# Shaping a helical minibinder against a GyrI-like domain

The surface this binder covers is a stretch of β-strands rich in aromatic side chains, bordered by helices and loops. It belongs to a GyrI-like domain-containing protein from an unclassified Rhodoblastus.

Target sequence: MLEAMEIVDMADFDVALIPVEVEAARIRDVMGSTLAELRAAVAAQGIAADGPWLTHHWRQPGEKFLFDLCLPTPRPVAATGRIRPGVISAARIARCHYVGDYSGLPGAWTAFSSWVAAQGVKTRADFWEIYLCGPASGLPPQEWRTELVKPLD

The binder is a 68-residue minibinder with two helices joined by a loop.

Starting sequence: DDDEEEELEALLELLQNKLREVFYDFIENGENGKEFENDEDFKEFVKELVRLRREVERRLERRRRRRR

Predicted starting complex, target first:
């Protein structure tokens, strides 16, 4: 179920990130512990990062998945291993919330993209998903909440 | 011709959504720590998705060039 579709201005914010570039067929070779690695590295620097994690996608999936796995931080992290400091840049954005399990996210993007197109705005190629409440919450899947973000030109 | 372009666009969206489902299975199962089985079958399935998506995209590009 989609909620709260709107166009707003977003301020920039710092993230700790691990860049992921992988052939689509090899996505299961990417360790499922990548988020845990990121969280551990941030905690090892004494940085409290209690907010939801996100994926920042540079393009639609194709031959490769190309995204940054990001954790918002109150200040820049020091680079270590494959962890990098980054900034999600200030932008005018379209955003909404999807409530439900992840099987509904492709349909949610279709409906959200249609709404964005109806607003008569130009969009960038990149997009975010912010996992406000997911499997780690312990809540039933129908109560999970994902914020969808499409930056505008 | 217009109907064929519309059908190709719908097929591209379907294939794109299938690739998104692959990503979300990764996200959900990664958070849960679940292991995947039949990795060779999965890899072949995704390779075929990518191949089909590319072919549909190429057909759309050729049709759009012919209209110019």
């Amino acid at each position: 179920m989609l909620e709260a579709m709107e166009i707003v201005d977003m301020a920039d914010f710092d993230v700790a990130l691990i860049p992921v570039e992988v052939e689509a067929a090899r996505i299961r070779d990417v360790m499922g512990s990548t988020l845990a690695e990121l969280r551990a590295a941030v905690a090892a620097q004494g940085i409290a990062a209690d907010g939801p994690w996100l994926t920042h996608h540079w393009r639609q999936p194709g031959e490769k998945f190309l995204f940054d796995l990001c954790l918002p931080t109150p200040r820049p992290v020091a680079a270590t291993g494959r962890i990098r400091p980054g900034v999600i840049s200030a932008a005018r954005i379209a955003r909404c919330h999807y409530v439900g399990d992840y099987s509904g996210l492709p349909g949610a993007w279709t409906a959200f993209s249609s709404w964005v197109a109806a607003q008569g705005v130009k969009t960038r190629a990149d997009f975010w998903e912010i996992y406000l409440c997911g499997p780690a919450s312990g809540l039933p899947p129908q109560e999970w909440r994902t914020e969808l973000v499409k930056p505008l030109d | 011709d217009d109907d064929e372009e519309e059908e190709l666009e719908a097929l591209l969206e379907l294939l794109q959504n299938k690739l998104r489902e692959v990503f979300y299975d990764f996200i959900e199962n990664g958070e849960n720590g679940k292991e995947f089985e039949n990795d060779e079958d999965f890899k072949e399935f995704v390779k075929e998705l990518v191949r089909l998506r590319r072919e549909v995209e190429r057909r759309l590009e050729r049709r759009r060039r012919r209209r110019r």

The first helix lies across the strands, while the second runs past the target's A24, A25 and E63. Every replacement below is made in the binder, and the residues it touches belong to the target. All structures and outcomes come from computational prediction, not from measurement.

## Around the target's P61, E63 and P106

The first design makes V50→T in the second helix, where valine rests against the target's E63. Predicted binding is essentially unchanged, so the starting sequence stays. Threonine has nearly the same shape and keeps the contact, and its hydroxyl appears to matter little.

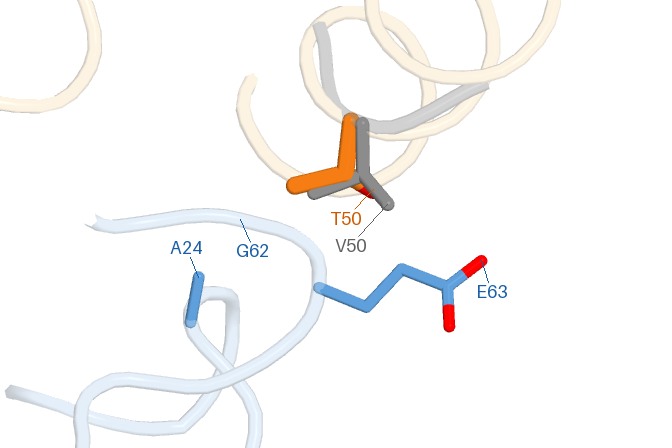
V50→T beside the target's A24, G62 and E63, with the old side chain in gray, the new one in orange and target residues in blue. The close-ups each come from a single predicted structure, whose polar contacts are dashed; the text counts only contacts that most of the models share.

R20→M replaces a first-helix arginine that hydrogen-bonds to the target's Q60 and lies against P61 and P106. This design is predicted to bind more tightly and becomes the best so far. Methionine keeps P61 and reaches F127, while the binder's N17 gains a hydrogen bond to the target's T110. A flexible, nonpolar chain probably suits these rings better than a charged one.

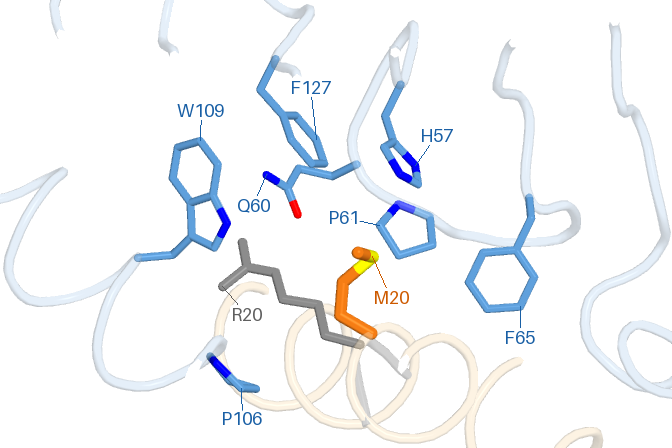
R20→M among the target's H57, Q60, P61, P106 and F127.

N17→V changes that asparagine, which touches the target's P106 as well as bonding to T110. The design is predicted to bind more weakly and is dropped. Valine still meets P106 but cannot make the hydrogen bond, a likely cause, and the binder's M20 also loses F127.

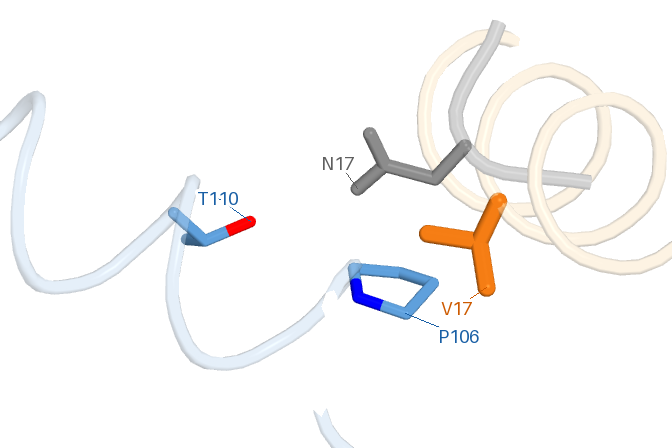
N17→V next to the target's P106 and T110.

Next comes Y24→Q + V46→A + R53→H. The tyrosine contacts the target's Y102, L105 and P106 and hydrogen-bonds to E129. The valine covers A24 and A25, and the arginine touches G62 and bonds to the P61 backbone. Binding is predicted to be far weaker, and none of the three is kept. Glutamine holds E129 but loses Y102, alanine offers less bulk to the same partners, and histidine gives up the backbone bond. This design cannot separate their effects.

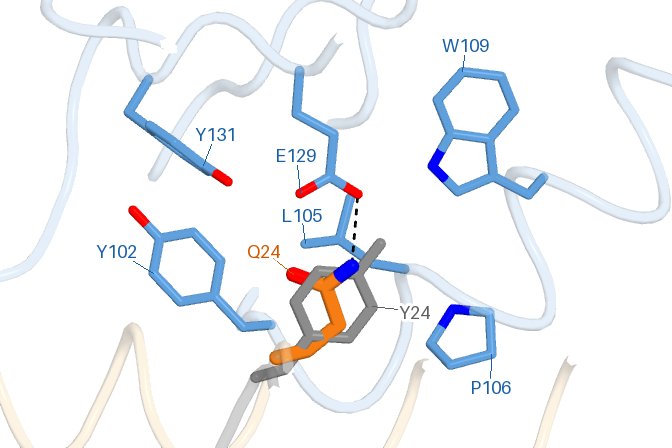
Y24→Q with the target's Y102, L105, P106 and E129.

L19→K alters a leucine that sits against the target's P61 and G62. The model expects much weaker binding, so leucine stays. Lysine bonds to the G62 backbone and touches F65, but the binder's Q16, N17 and M20 each lose a contact. A long, charged chain may unsettle the way the helix sits against this loop.

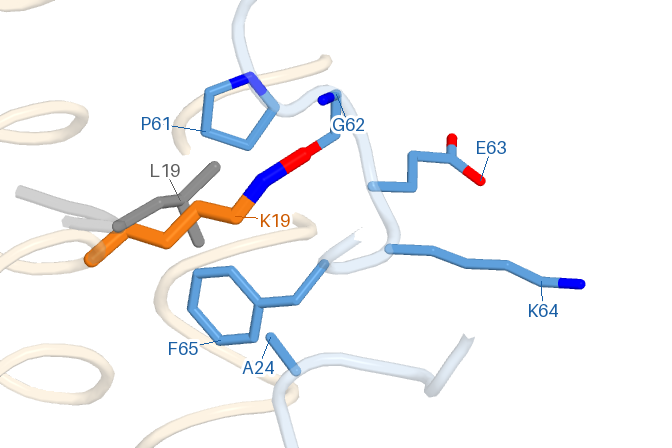
L19→K near the target's P61, G62 and F65.

## Along the edges of the site

In E21→Q + F26→V, the glutamate only grazes the target's P106, while the phenylalanine leans on I27, R28 and V30. The pair is predicted to bind more tightly than the best design so far and is carried forward. Glutamine settles onto P106, valine trades V30 for M31, and the binder's D39 forms a salt bridge with the target's R28. A smaller side chain may fit better against that helix, though either replacement could be responsible.

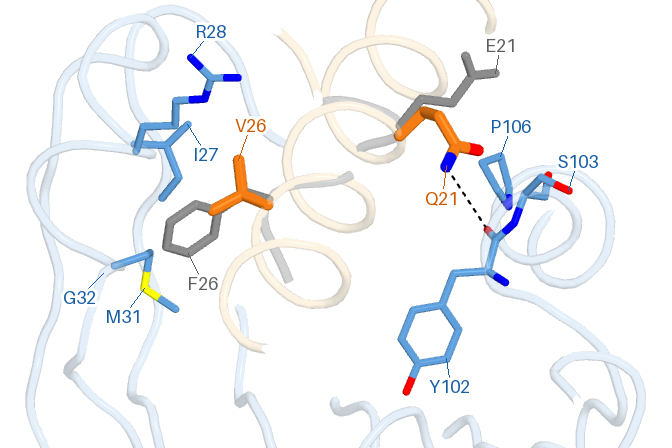
F26→V + E21→Q with the target's I27, R28, M31 and P106.

R53→H is now made alone, on the arginine that touches the target's G62 and bonds to the P61 backbone. The prediction hardly moves, and arginine remains. Histidine makes both contacts here, suggesting that a long, positive side chain is not required.

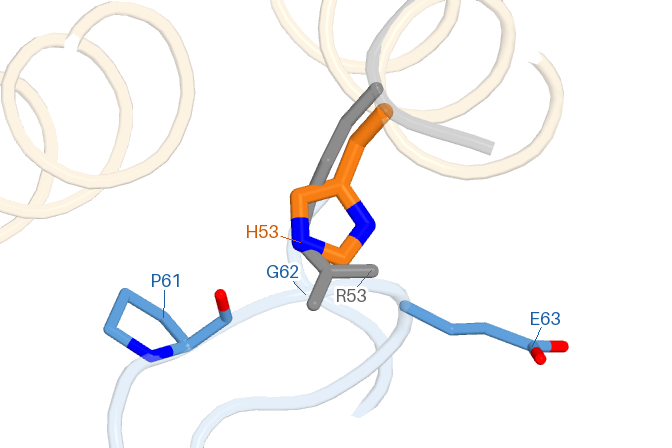
R53→H beside the target's P61, G62 and E63.

V22→G + E28→L + K43→H spans both helices. The valine brushes the target's I27, the glutamate lies on Y102, P135 and W144, and the lysine touches A25 and forms a salt bridge with D29. Weaker binding is predicted, and the design is set aside. Leucine keeps the glutamate's partners, but glycine has no lasting contact and histidine loses the salt bridge. That loss could contribute, as could glycine's tendency to destabilize helices.

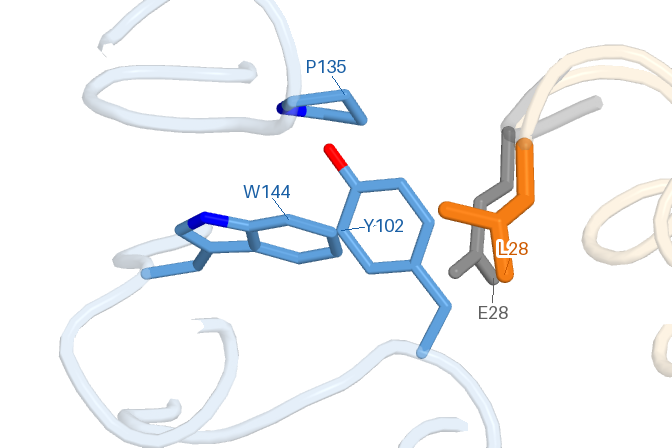
E28→L against the target's Y102, P135 and W144.

Q16→E + N38→S changes a glutamine resting on the target's Q60 and a loop asparagine that skims R28. Predicted binding stays about level, and neither is adopted. Glutamate still meets Q60, while serine makes no stable contact. Both positions seem to tolerate these modest changes.

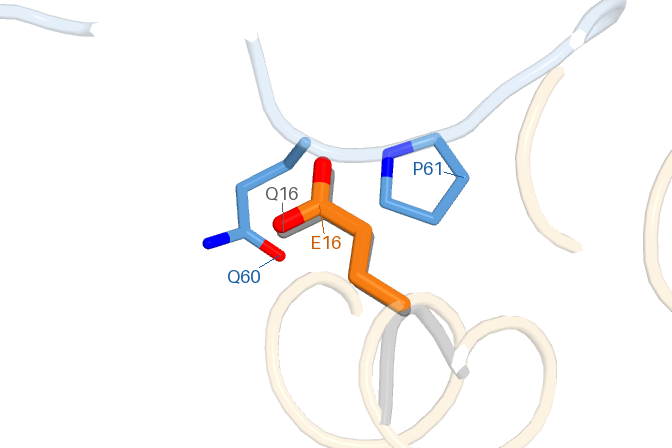
Q16→E near the target's Q60 and P61.

## Back at the target's P61 loop

L19→W returns to the leucine on the target's P61 and G62. This design is predicted to bind far more weakly and is discarded. Tryptophan adds A24, E63, F65 and a bond to the G62 backbone, yet the binder's M20, E28 and F42 each lose a partner. The large ring probably displaces the binder, which shows that extra local contacts need not improve the whole interface.

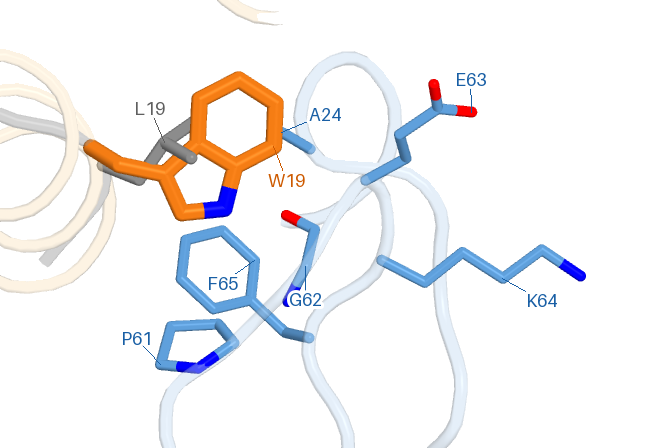
L19→W among the target's A24, P61, G62, E63 and F65.

M20→N + F42→G removes the methionine now touching the target's H57, P61 and F127, along with a second-helix phenylalanine covering I27 and R28. The computed result is weaker binding, so both original residues stay. Asparagine bonds to Q60 and keeps P61 but loses H57 and F127, and glycine scarcely reaches R28. Each replacement strips away nonpolar surface, a plausible shared cause.

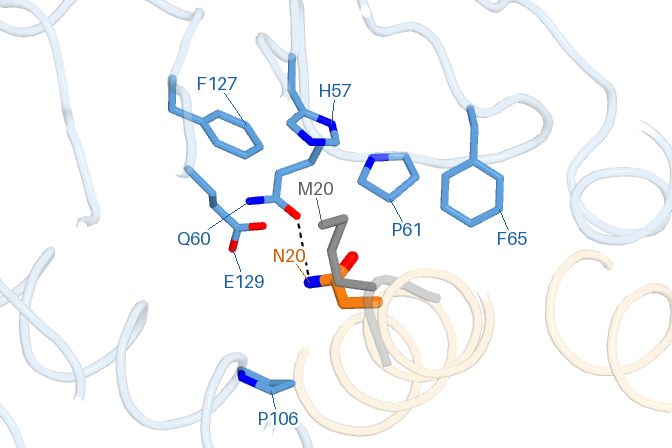
M20→N with the target's H57, Q60, P61 and F127.

N17→M + M20→E + E35→W changes the asparagine bonded to the target's T110, the same methionine, and a loop glutamate with no lasting contact. It too is predicted to bind more weakly and is left behind. Tryptophan finds M31, G32 and L35, but the T110 bond disappears, and the new glutamate lies on P61 and P106 without reaching H57 or F127. Those losses may outweigh anything the loop gains.

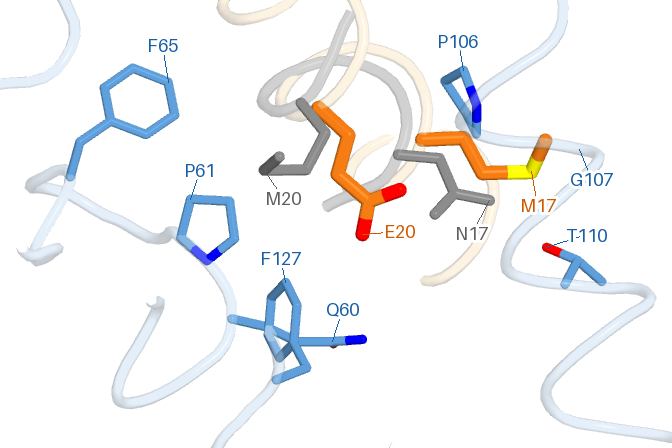
M20→E + N17→M near the target's P61, P106, T110 and F127.

## Across the strands, from the target's F65 to W144

E28→M + F36→L replaces the glutamate on the target's Y102, P135 and W144 and a loop phenylalanine in faint contact with R28. Predicted binding weakens, and the best design so far stands. Methionine loses P135, while leucine remains just as marginal at R28. Such small shifts do not clearly explain the result.

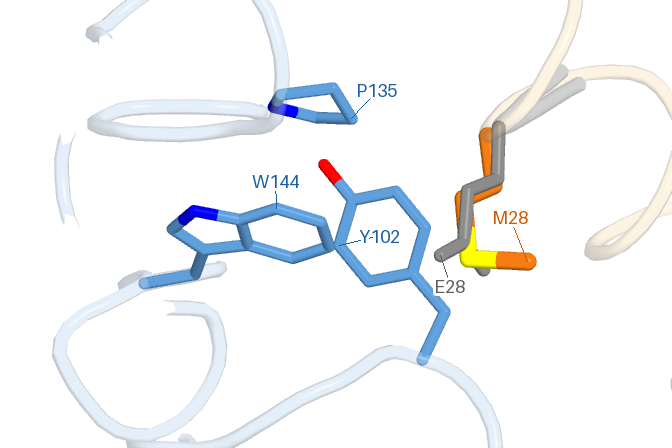
E28→M beside the target's Y102, P135 and W144.

F23→R + Y24→W alters the middle of the first helix. The phenylalanine nestles among the target's I27, T55, H57, F65 and F67, and the tyrosine contacts Y102, L105 and P106 while bonding to E129. The design is predicted to bind much more weakly and is not kept. Arginine forms a salt bridge with E129 and a hydrogen bond to Y131, and tryptophan adds W109. Burying a charge in a largely nonpolar pocket may cost more than those bonds repay, though the bulkier tryptophan could also contribute.

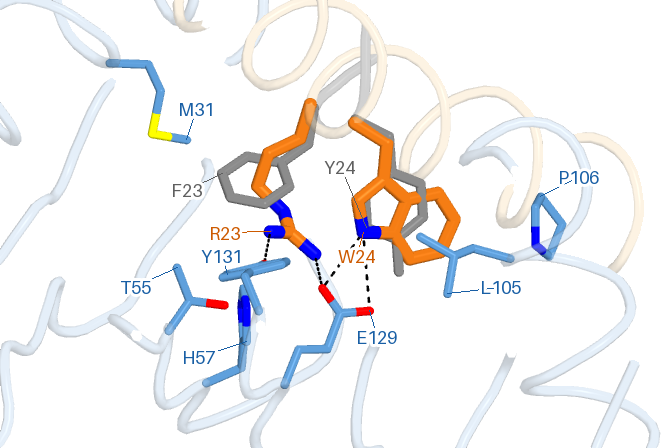
F23→R + Y24→W with the target's T55, H57, L105, E129 and Y131.

Y24→Q + N32→L + R53→H combines that tyrosine, an asparagine at the fringe of the target's P135, and the arginine on G62 and the P61 backbone. Tighter binding is predicted, making this the best design so far. Leucine covers P135 and W144, glutamine keeps L105 and the E129 bond, and histidine retains only G62. The binder's F23 and I27 also reach the target's M31.

Y24→Q and R53→H appeared earlier with V46→A, where predicted binding fell sharply. The contrast suggests that leucine 32 helps, that alanine 46 hurts, or both, although the surrounding sequence has changed too.

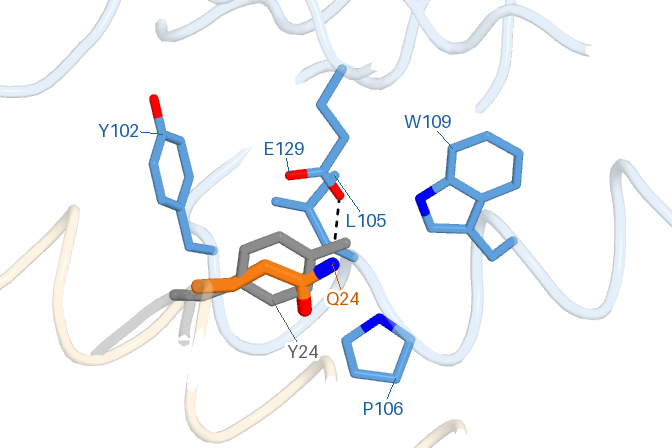
Y24→Q near the target's Y102, L105, P106 and E129.

F23→N + H53→S replaces the phenylalanine in the pocket of the target's T55, H57, F65 and F67, plus the histidine on G62. Predicted binding drops steeply, and the design is dropped. The model cannot place this binder reliably, so no new contacts can be read. Losing the aromatic anchor is the likelier cause, but serine's part is not tested separately.

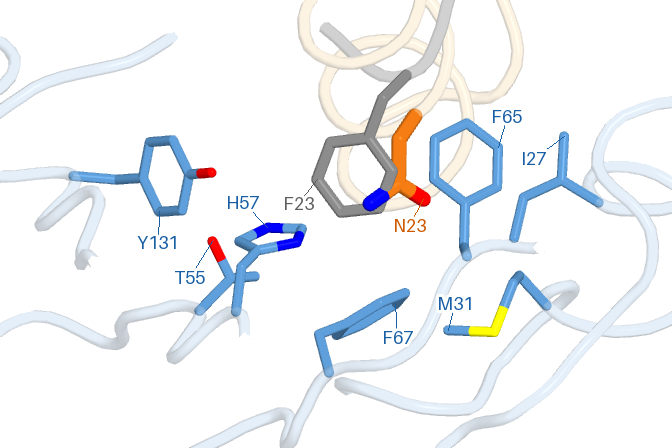
F23→N with the target's M31, T55, H57, F65 and F67.

Q16→H + L19→F changes the glutamine on the target's Q60 and the leucine now touching P61, G62 and F65. The pair is predicted to bind far more weakly and is not adopted. Histidine keeps Q60, phenylalanine exchanges F65 for A24, and the binder's Q24, I27 and L32 lose contacts further along the helix. As with tryptophan, a larger residue at 19 may shift the helix.

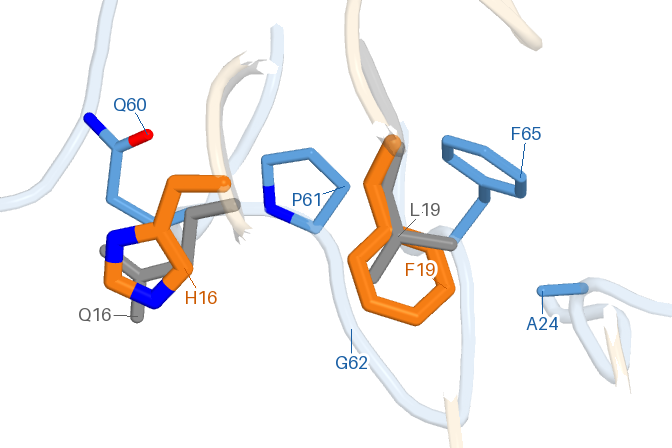
L19→F + Q16→H near the target's A24, Q60, P61, G62 and F65.

In Q24→H + E28→A + L32→I, the glutamine touches the target's L105 and bonds to E129. The glutamate and leucine both cover P135 and W144, with the glutamate also on Y102 and near the like-charged D101. The model predicts weaker binding, so all three stay as they were. Histidine preserves the E129 bond, but alanine reaches only Y102 and isoleucine has no stable contact. Uncovering P135 and W144 is the likely cost.

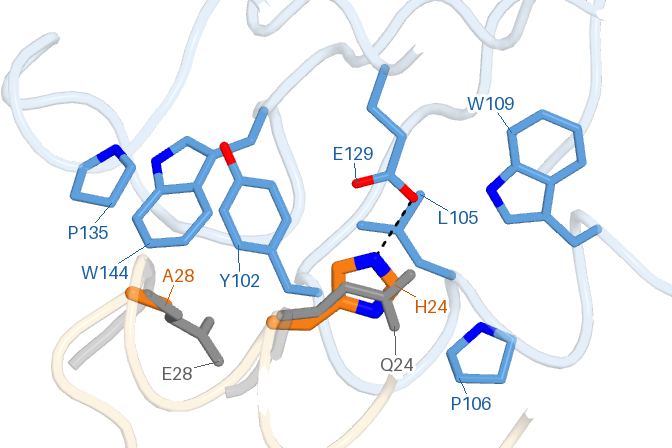
Q24→H + E28→A with the target's Y102, L105, E129, P135 and W144.

## What this surface asks of a binder

The best design overall carries R20→M + E21→Q + Y24→Q + F26→V + N32→L + R53→H. It is predicted to bind far more tightly than the start, with a confidently modelled interface.

Final sequence: DDDEEEELEALLELLQNKLMQVFQDVIENGELGKEFENDEDFKEFVKELVRLHREVERRLERRRRRRR

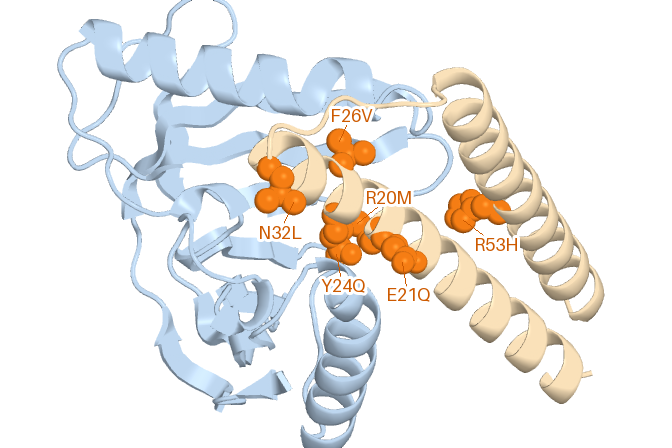
The whole final complex, with the target in pale blue, the binder in pale orange and the side chains that differ from the start as orange spheres.

The predictions favor a nonpolar core on the binder's first helix: phenylalanine at 23 in the pocket by the target's F65 and F67, leucine at 19 against P61 and G62, and methionine at 20 reaching F127. Polar partners flank it, with asparagine at 17 bonding to the target's T110 and a hydrogen-bonding residue at 24 facing E129.

On evidence from combined replacements only, they also favor glutamine at 21, valine at 26, and glutamate at 28 with leucine at 32 over the target's P135 and W144. The binder's F42 and V46 appear worth keeping against the target's A24 to R28 stretch, while positions 50 and 53 accept the conservative changes tested alone.

The predictions argue against bulky or charged residues at 19, charged or small polar ones at 20 and 23, and glycine in the helices. A new contact is worth little if it pulls the rest of the binder out of place.